The target is a putative GMP synthase from Actinomycetes.

Target sequence: MTSAPHTPELRSEHLVLSAYVASDEPDFVALFQDEAVGRWFGDGMQSAQEDRALFARLFSIVYAERRFPVWAVRHEGRYAGHAEIKPSPEAWLDGHEIVYGLSRSSWGLGLGTELARLLTDYGHRTLGLAEVHATVDSLNTPSVTVLKRLGYTQGREVREDDGRTTLQFTSRADGWPVPPA

Starting minibinder sequence: MRREWPSDYVRARARIRTESGEVRVLEGYYDRITRIAFILDENRVYRIREELIGEARLLNPDGEEFIILEVEVTE

Predicted starting complex, target first:
Amino acid sequence: MTSAPHTPELRSEHLVLSAYVASDEPDFVALFQDEAVGRWFGDGMQSAQEDRALFARLFSIVYAERRFPVWAVRHEGRYAGHAEIKPSPEAWLDGHEIVYGLSRSSWGLGLGTELARLLTDYGHRTLGLAEVHATVDSLNTPSVTVLKRLGYTQGREVREDDGRTTLQFTSRADGWPVPPA
Amino acid sequence: MRREWPSDYVRARARIRTESGEVRVLEGYYDRITRIAFILDENRVYRIREELIGEARLLNPDGEEFIILEVEVTE
Repeated sequence: MTSAPHTPELRSEHLVLSAYVASDEPDFVALFQDEAVGRWFGDGMQSAQEDRALFARLFSIVYAERRFPVWAVRHEGRYAGHAEIKPSPEAWLDGHEIVYGLSRSSWGLGLGTELARLLTDYGHRTLGLAEVHATVDSLNTPSVTVLKRLGYTQGREVREDDGRTTLQFTSRADGWPVPPA
Repeated sequence: MRREWPSDYVRARARIRTESGEVRVLEGYYDRITRIAFILDENRVYRIREELIGEARLLNPDGEEFIILEVEVTE
């Protein structure tokens, strides 16, 4: 019996997702050092050194221990973004969540929806997940719009101590894929 | 969306005080590595850094202000 790679290649109409290799580090760091992108992840921007440390841990921990898939996203052969589906790090959220981001040069082309759909489909169909989650800053309107378009429904709200709100969204396998409008 | 961070969650309990002066007890979690508490009230989670306990004013879903007075680890 052959099994799929832990981070298998995924394809959609315009995107190719594959495991990172070491030579991808400059692209990974550049993505998250772009404030328009990086501001929405974790507790916001971190230093380039911290992003390099995170990239190193991807190989030494996540891939080495086969914890969860993490993809470099390519559009027309060029690095275009980052994607993962993982057990939620949030104590209050039991389940898997998707995480994704696209370089600014890839915005406005429908690729965010295409990427989120690909990840959600992988979660429901390949991983067999009854629910796939996402947590999104309420001010990240493009991401909120993408998730709603894909049929995610809002669950909990997280009120941050700086006044910001993070929204939890959930996709259920019973309604996947979302019917055409 | 969150990048992966080390975590060490334990159960916790928070005492809060509303604008009216009412004190309530809520359940939650405390991450001993990041020193952040997550306090649960129905469909709302309040995320507060330890250094802001007793300081920050938060809004509940009804728009009422409250302060988290203290957070006690219970596990």

All complexes described here are computed models, and the binding outcomes drawn from them are predictions, not measurements.

The first candidate has phenylalanine in place of Arg47, on the binder's fourth strand. The arginine forms salt bridges with target Asp43 and Glu160, and its backbone pairs with target Arg159 and Asp161. According to the prediction, the change makes the binder far worse at holding the target, so the starting design stands. No reliable bound structure emerges, plausibly because an uncharged ring cannot replace the salt bridges in this acidic patch.

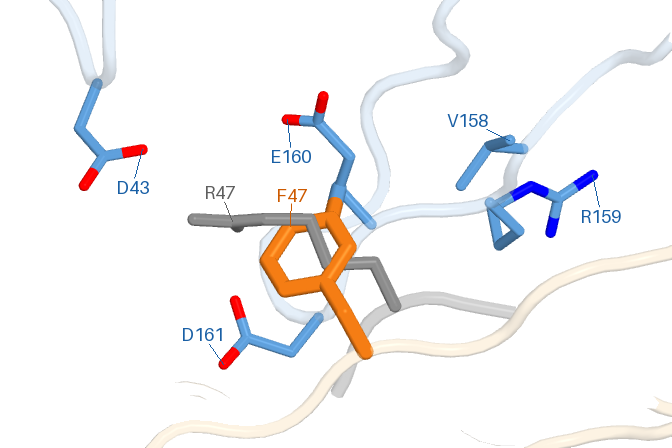
Phenylalanine (orange) in place of binder Arg47 (gray), with target Asp43 and Val158 to Asp161 in blue. The close-ups each come from a single predicted structure, whose polar contacts are dashed; a bond that most other predictions lack is treated as absent in the text.

The next candidate puts glutamate in place of Pro6, a binder loop residue with no consistent target contact. The predicted effect is a tighter hold, and the change is carried forward. Glu6 lies against target Ile61 and forms a salt bridge with target Arg67, while binder Glu4 and Trp5 gain contacts and Met1 loses some. A flexible, polar residue may let this loop settle better than rigid proline does.

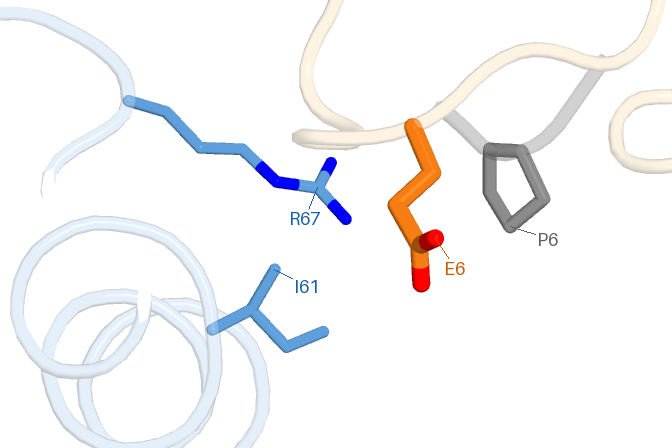
Glutamate in place of binder Pro6, with target Ile61 and Arg67.

On the binder's first strand, histidine is tried in place of Tyr9, which rests on the target loop from Pro89 to Ala91 and hydrogen-bonds to its backbone. Against the best design so far, this candidate is predicted to bind far more tightly, and His9 is kept. It touches target Pro89 and Ala91, while binder Met1 gains contacts with target Trp40, Tyr100 and Thr135. The smaller polar ring may fit this loop in a way that seats the binder's N-terminus better.

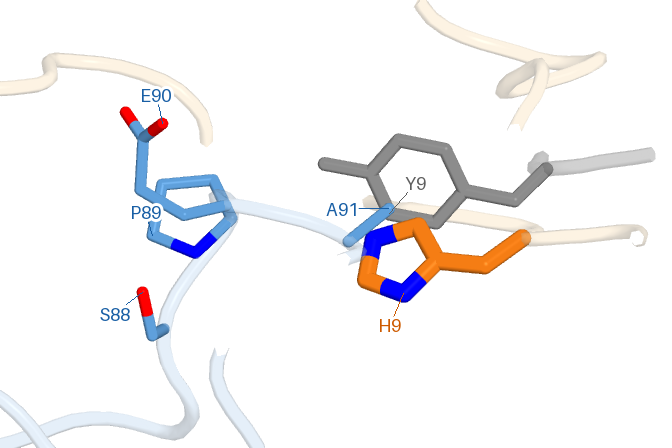
Histidine in place of binder Tyr9, with target Ser88 to Ala91.

Isoleucine in place of Arg44 alters a fourth-strand residue that forms a salt bridge with target Glu157 but lies near the like charge of target Arg159. The binder is expected to bind about as avidly as before, and Arg44 stays. Isoleucine lies against both target residues, so the lost attraction may be offset by packing and relief from repulsion.

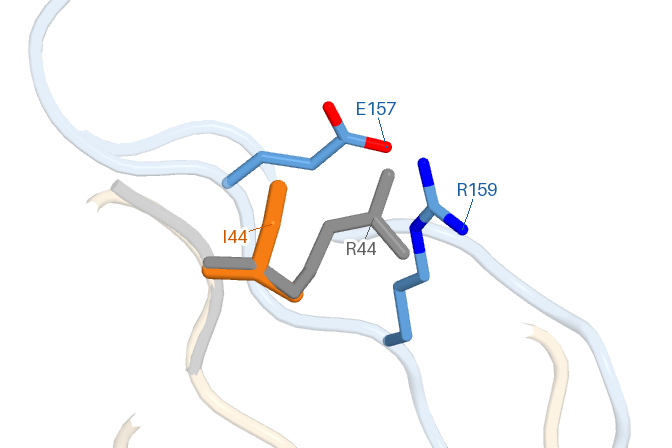
Isoleucine in place of binder Arg44, with target Glu157 and Arg159.

One position along comes isoleucine in place of Val45, which nestles against target Trp92 and Val158 and pairs with the backbone of target Glu157 and Arg159. Carrying this change, the binder is predicted to attach far less firmly, and valine remains. Isoleucine keeps those contacts and reaches target Arg156, but binder Tyr29 loses touch with Trp92. The extra carbon may crowd a closely fitted hydrophobic cluster.

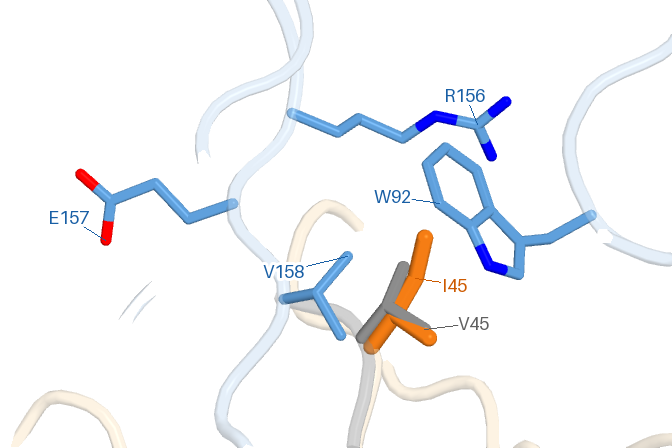
Isoleucine in place of binder Val45, with target Trp92 and Arg156 to Val158.

Another candidate has valine in place of His9, whose ring meets target Pro89 and Ala91. Predicted affinity falls relative to the best design so far, which keeps its histidine. Valine reaches only Ala91, suggesting that a short, branched side chain covers this loop less well.

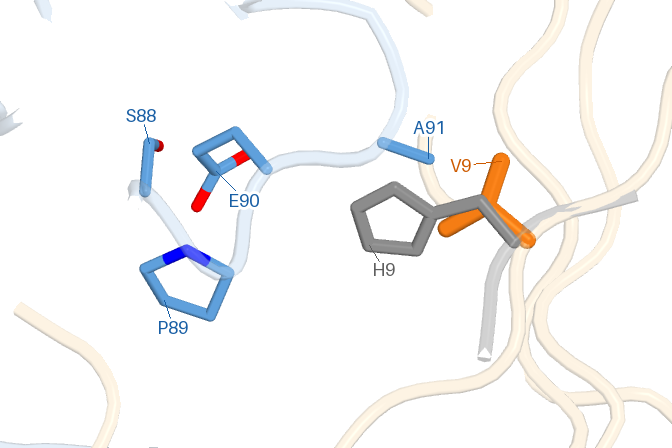
Valine in place of binder His9, with target Ser88 to Ala91.

In the binder's N-terminal loop, proline is tried in place of Trp5. The tryptophan sits among target Leu54, Arg57, Leu58, Val62 and Phe68, hydrogen-bonding to target Glu84 and, through its backbone, Arg67. The prediction makes this binder much worse at holding the target, and the change is dropped. Proline only grazes Arg57 and Arg67, and binder Met1 also loses contacts. Removing the large indole probably deprives the loop of an anchor.

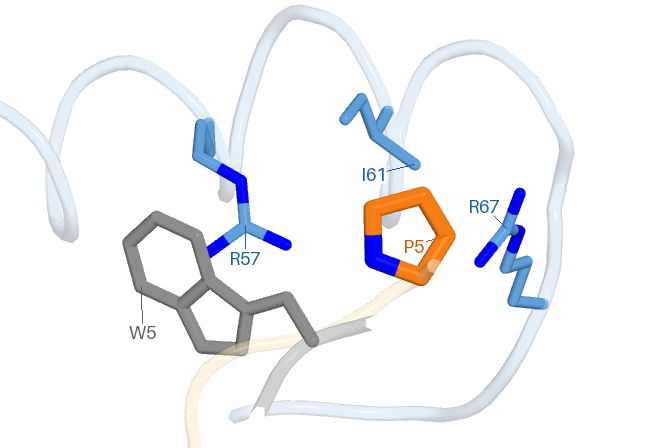
Proline in place of binder Trp5, with the earlier binder overlaid on the new pose beside target Arg57, Ile61 and Arg67.

The following change is leucine in place of Glu6, which in the best design so far touches only target Ile61. The computed effect is a looser hold, so Glu6 stays. Leucine contacts target Ile61 and Arg67, but binder Met1 loses its links to target Trp40, Tyr100 and Thr135. A hydrophobic residue here may shift the loop at the expense of its tip.

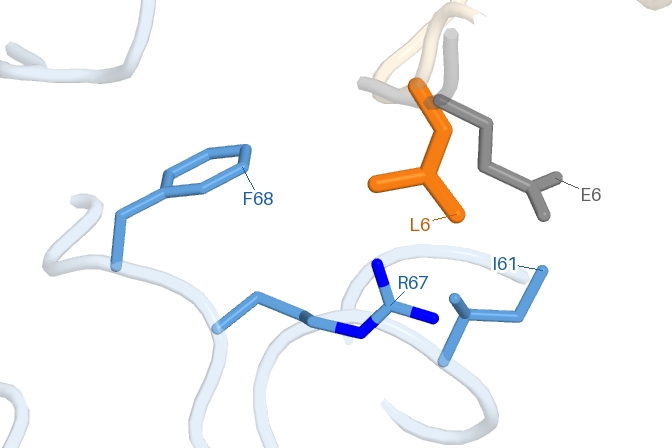
Leucine in place of binder Glu6, with target Ile61, Arg67 and Phe68.

Tyrosine in place of Arg47 revisits the binder residue that bridges target Asp43 and Glu160. Compared with the best design so far, the candidate is predicted to bind far more weakly and is set aside. Tyrosine preserves the backbone pairing and hydrogen-bonds to Asp43, but forms no salt bridge. Together with the phenylalanine result, this points to a need for positive charge.

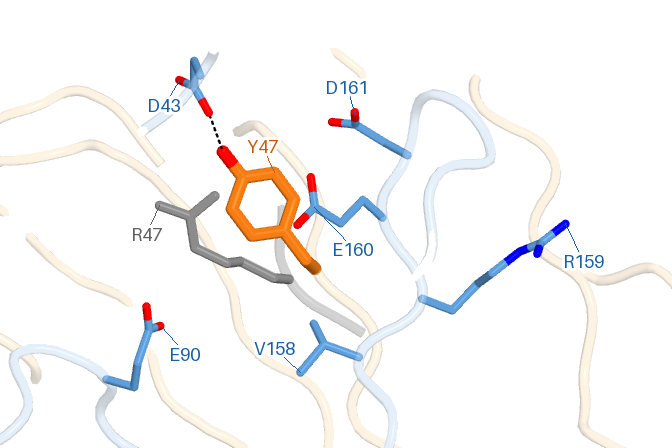
Tyrosine in place of binder Arg47, with target Asp43, Glu90 and Val158 to Asp161.

Next is phenylalanine in place of Glu42, a binder loop residue that only brushes target Arg156. With it, the binder is expected to bind much less avidly, and glutamate is retained. Phenylalanine makes the same marginal contact. Distant binder Met1 loses contacts, but nothing at the changed site explains so large an effect.

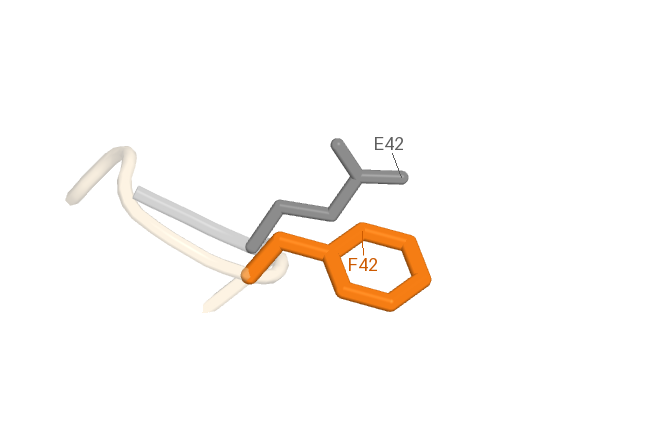
Phenylalanine in place of binder Glu42, with no target residue near enough to show.

A further candidate places isoleucine where binder His9 meets target Pro89 and Ala91. So changed, the modelled binder attaches less firmly, and His9 stays. Like valine, isoleucine touches Ala91 alone. Since tyrosine also ranks below histidine, the position seems to favor a compact polar ring over either a larger ring or an aliphatic group.

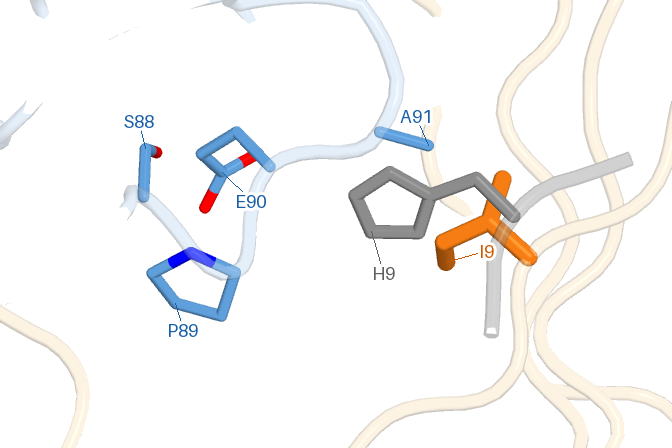
Isoleucine in place of binder His9, with target Ser88 to Ala91.

Tryptophan in place of Glu4 changes a binder loop residue that leans on target Pro89 and hydrogen-bonds through its backbone to target Lys86. Computed affinity falls sharply, and the change is not kept. Tryptophan loses both interactions and merely skims target Arg57 and Lys86. Its bulk may prevent this stretch from lying close to the target.

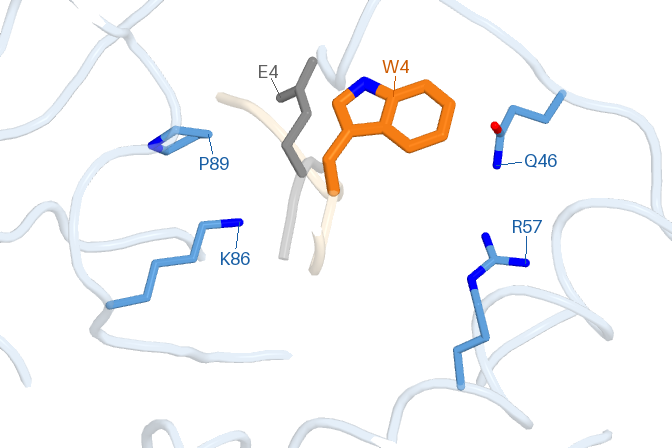
Tryptophan in place of binder Glu4, with target Gln46, Arg57, Lys86 and Pro89.

In the same loop, serine is tried in place of Arg2, which contacts target Lys86 and Pro89 and forms salt bridges with target Glu90 and Glu160. By the prediction, serine makes the binder worse at holding the target, so arginine remains. Serine still touches Pro89 and hydrogen-bonds to target Lys86 and Glu97, but these bonds apparently do not repay the lost charge pairing.

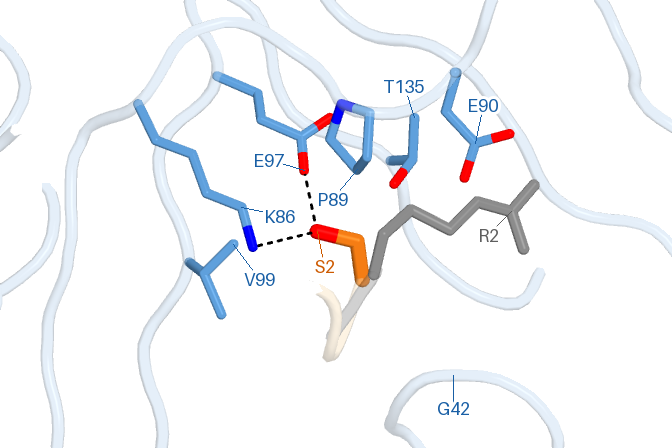
Serine in place of binder Arg2, with nearby target residues including Lys86, Pro89, Glu90 and Glu97.

On the binder's fifth strand, the change is phenylalanine in place of Leu58, which rests against target Asp161. The predicted hold is tighter, and this candidate becomes the best design so far. The ring spans target Arg159 and Asp161, and binder Ala56 also meets Asp161, although binder Arg44 loses its salt bridge. A broad, flat side chain probably covers this edge of the interface more fully.

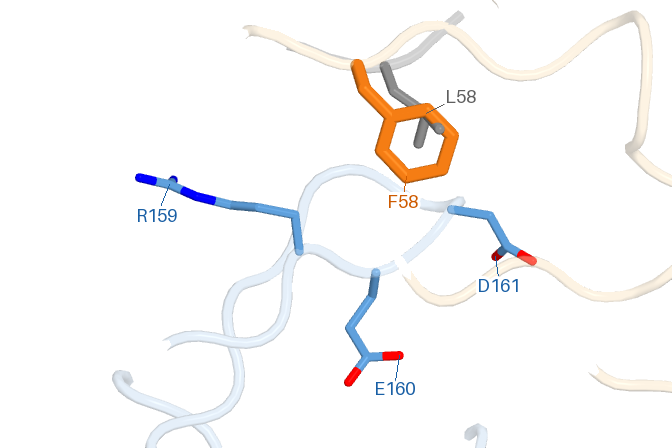
Phenylalanine in place of binder Leu58, with target Arg159 to Asp161.

With Phe58 present, isoleucine is again tried in place of Val45, which still sits against target Trp92 and Val158. Set beside the best design so far, the candidate is predicted to bind more weakly, and valine is kept. Isoleucine again adds a contact with target Arg156, while binder Arg2 loses its salt bridge to target Glu160. A penalty in both backgrounds suggests that the site is sized for valine.

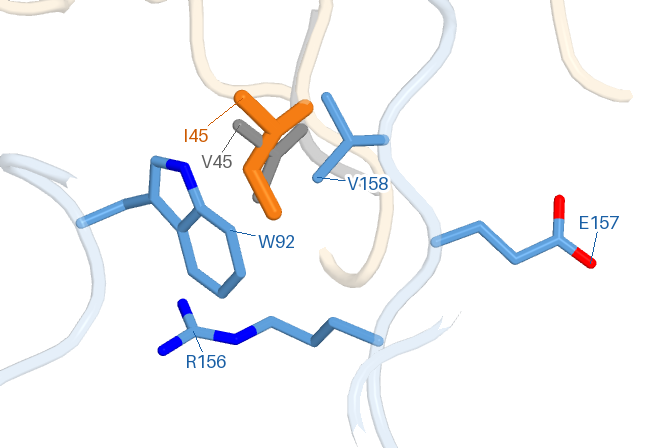
Isoleucine in place of binder Val45, shown with target Trp92, Arg156, Glu157 and Val158.

Glutamine in place of Glu6 removes the charge from the binder residue beside target Ile61. The binder is expected to bind about as avidly as before, and Glu6 stays. Glutamine keeps the Ile61 contact. Given the poorer results with proline and leucine, polarity and flexibility seem to matter more here than charge.

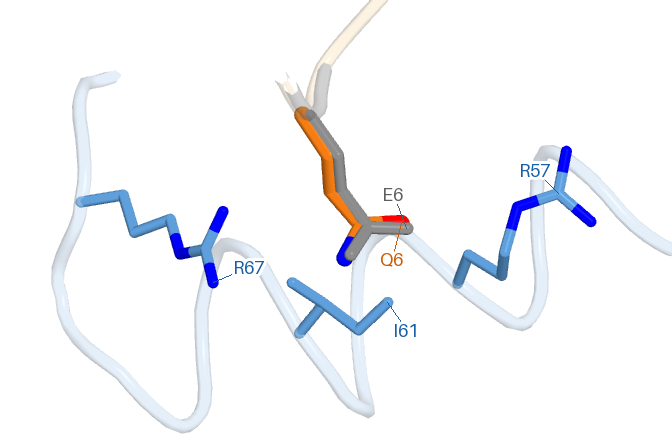
Glutamine in place of binder Glu6, with target Arg57, Ile61 and Arg67.

The best design overall carries glutamate in place of Pro6, histidine in place of Tyr9 and phenylalanine in place of Leu58. It is predicted to bind far better than the starting design, and its interface is modelled with confidence.

Final sequence: MRREWESDHVRARARIRTESGEVRVLEGYYDRITRIAFILDENRVYRIREELIGEARFLNPDGEEFIILEVEVTE

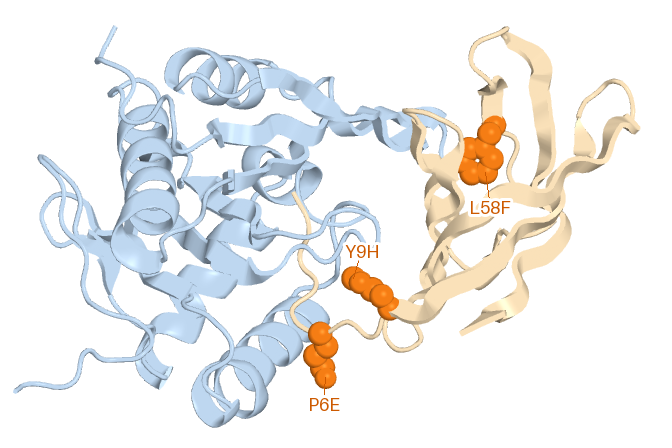
The final complex, with the target in pale blue, the binder in pale orange and the side chains that differ from the start as orange spheres.

The predictions favor a binder that grips this target with both its N-terminal loop and its fourth strand. In the loop, they favor a well-seated Met1, a positive Arg2 facing target Glu90 and Glu160, a large aromatic Trp5 against the mostly hydrophobic patch around target Leu58, and a flexible polar residue at position 6. Nearby, the compact ring of His9 suits target Pro89 and Ala91. Along the strand, they favor backbone pairing with target Glu157 to Asp161, a small hydrophobic Val45 against target Trp92, and a positive Arg47 between target Asp43 and Glu160, with the binder's aromatic Phe58 alongside.

They disfavor trading away the charge of binder Arg2 or Arg47, bulky aromatics at positions 4 and 42, proline at 5 or 6, leucine at 6, branched aliphatic residues at 9, and even the modest enlargement of Val45 to isoleucine.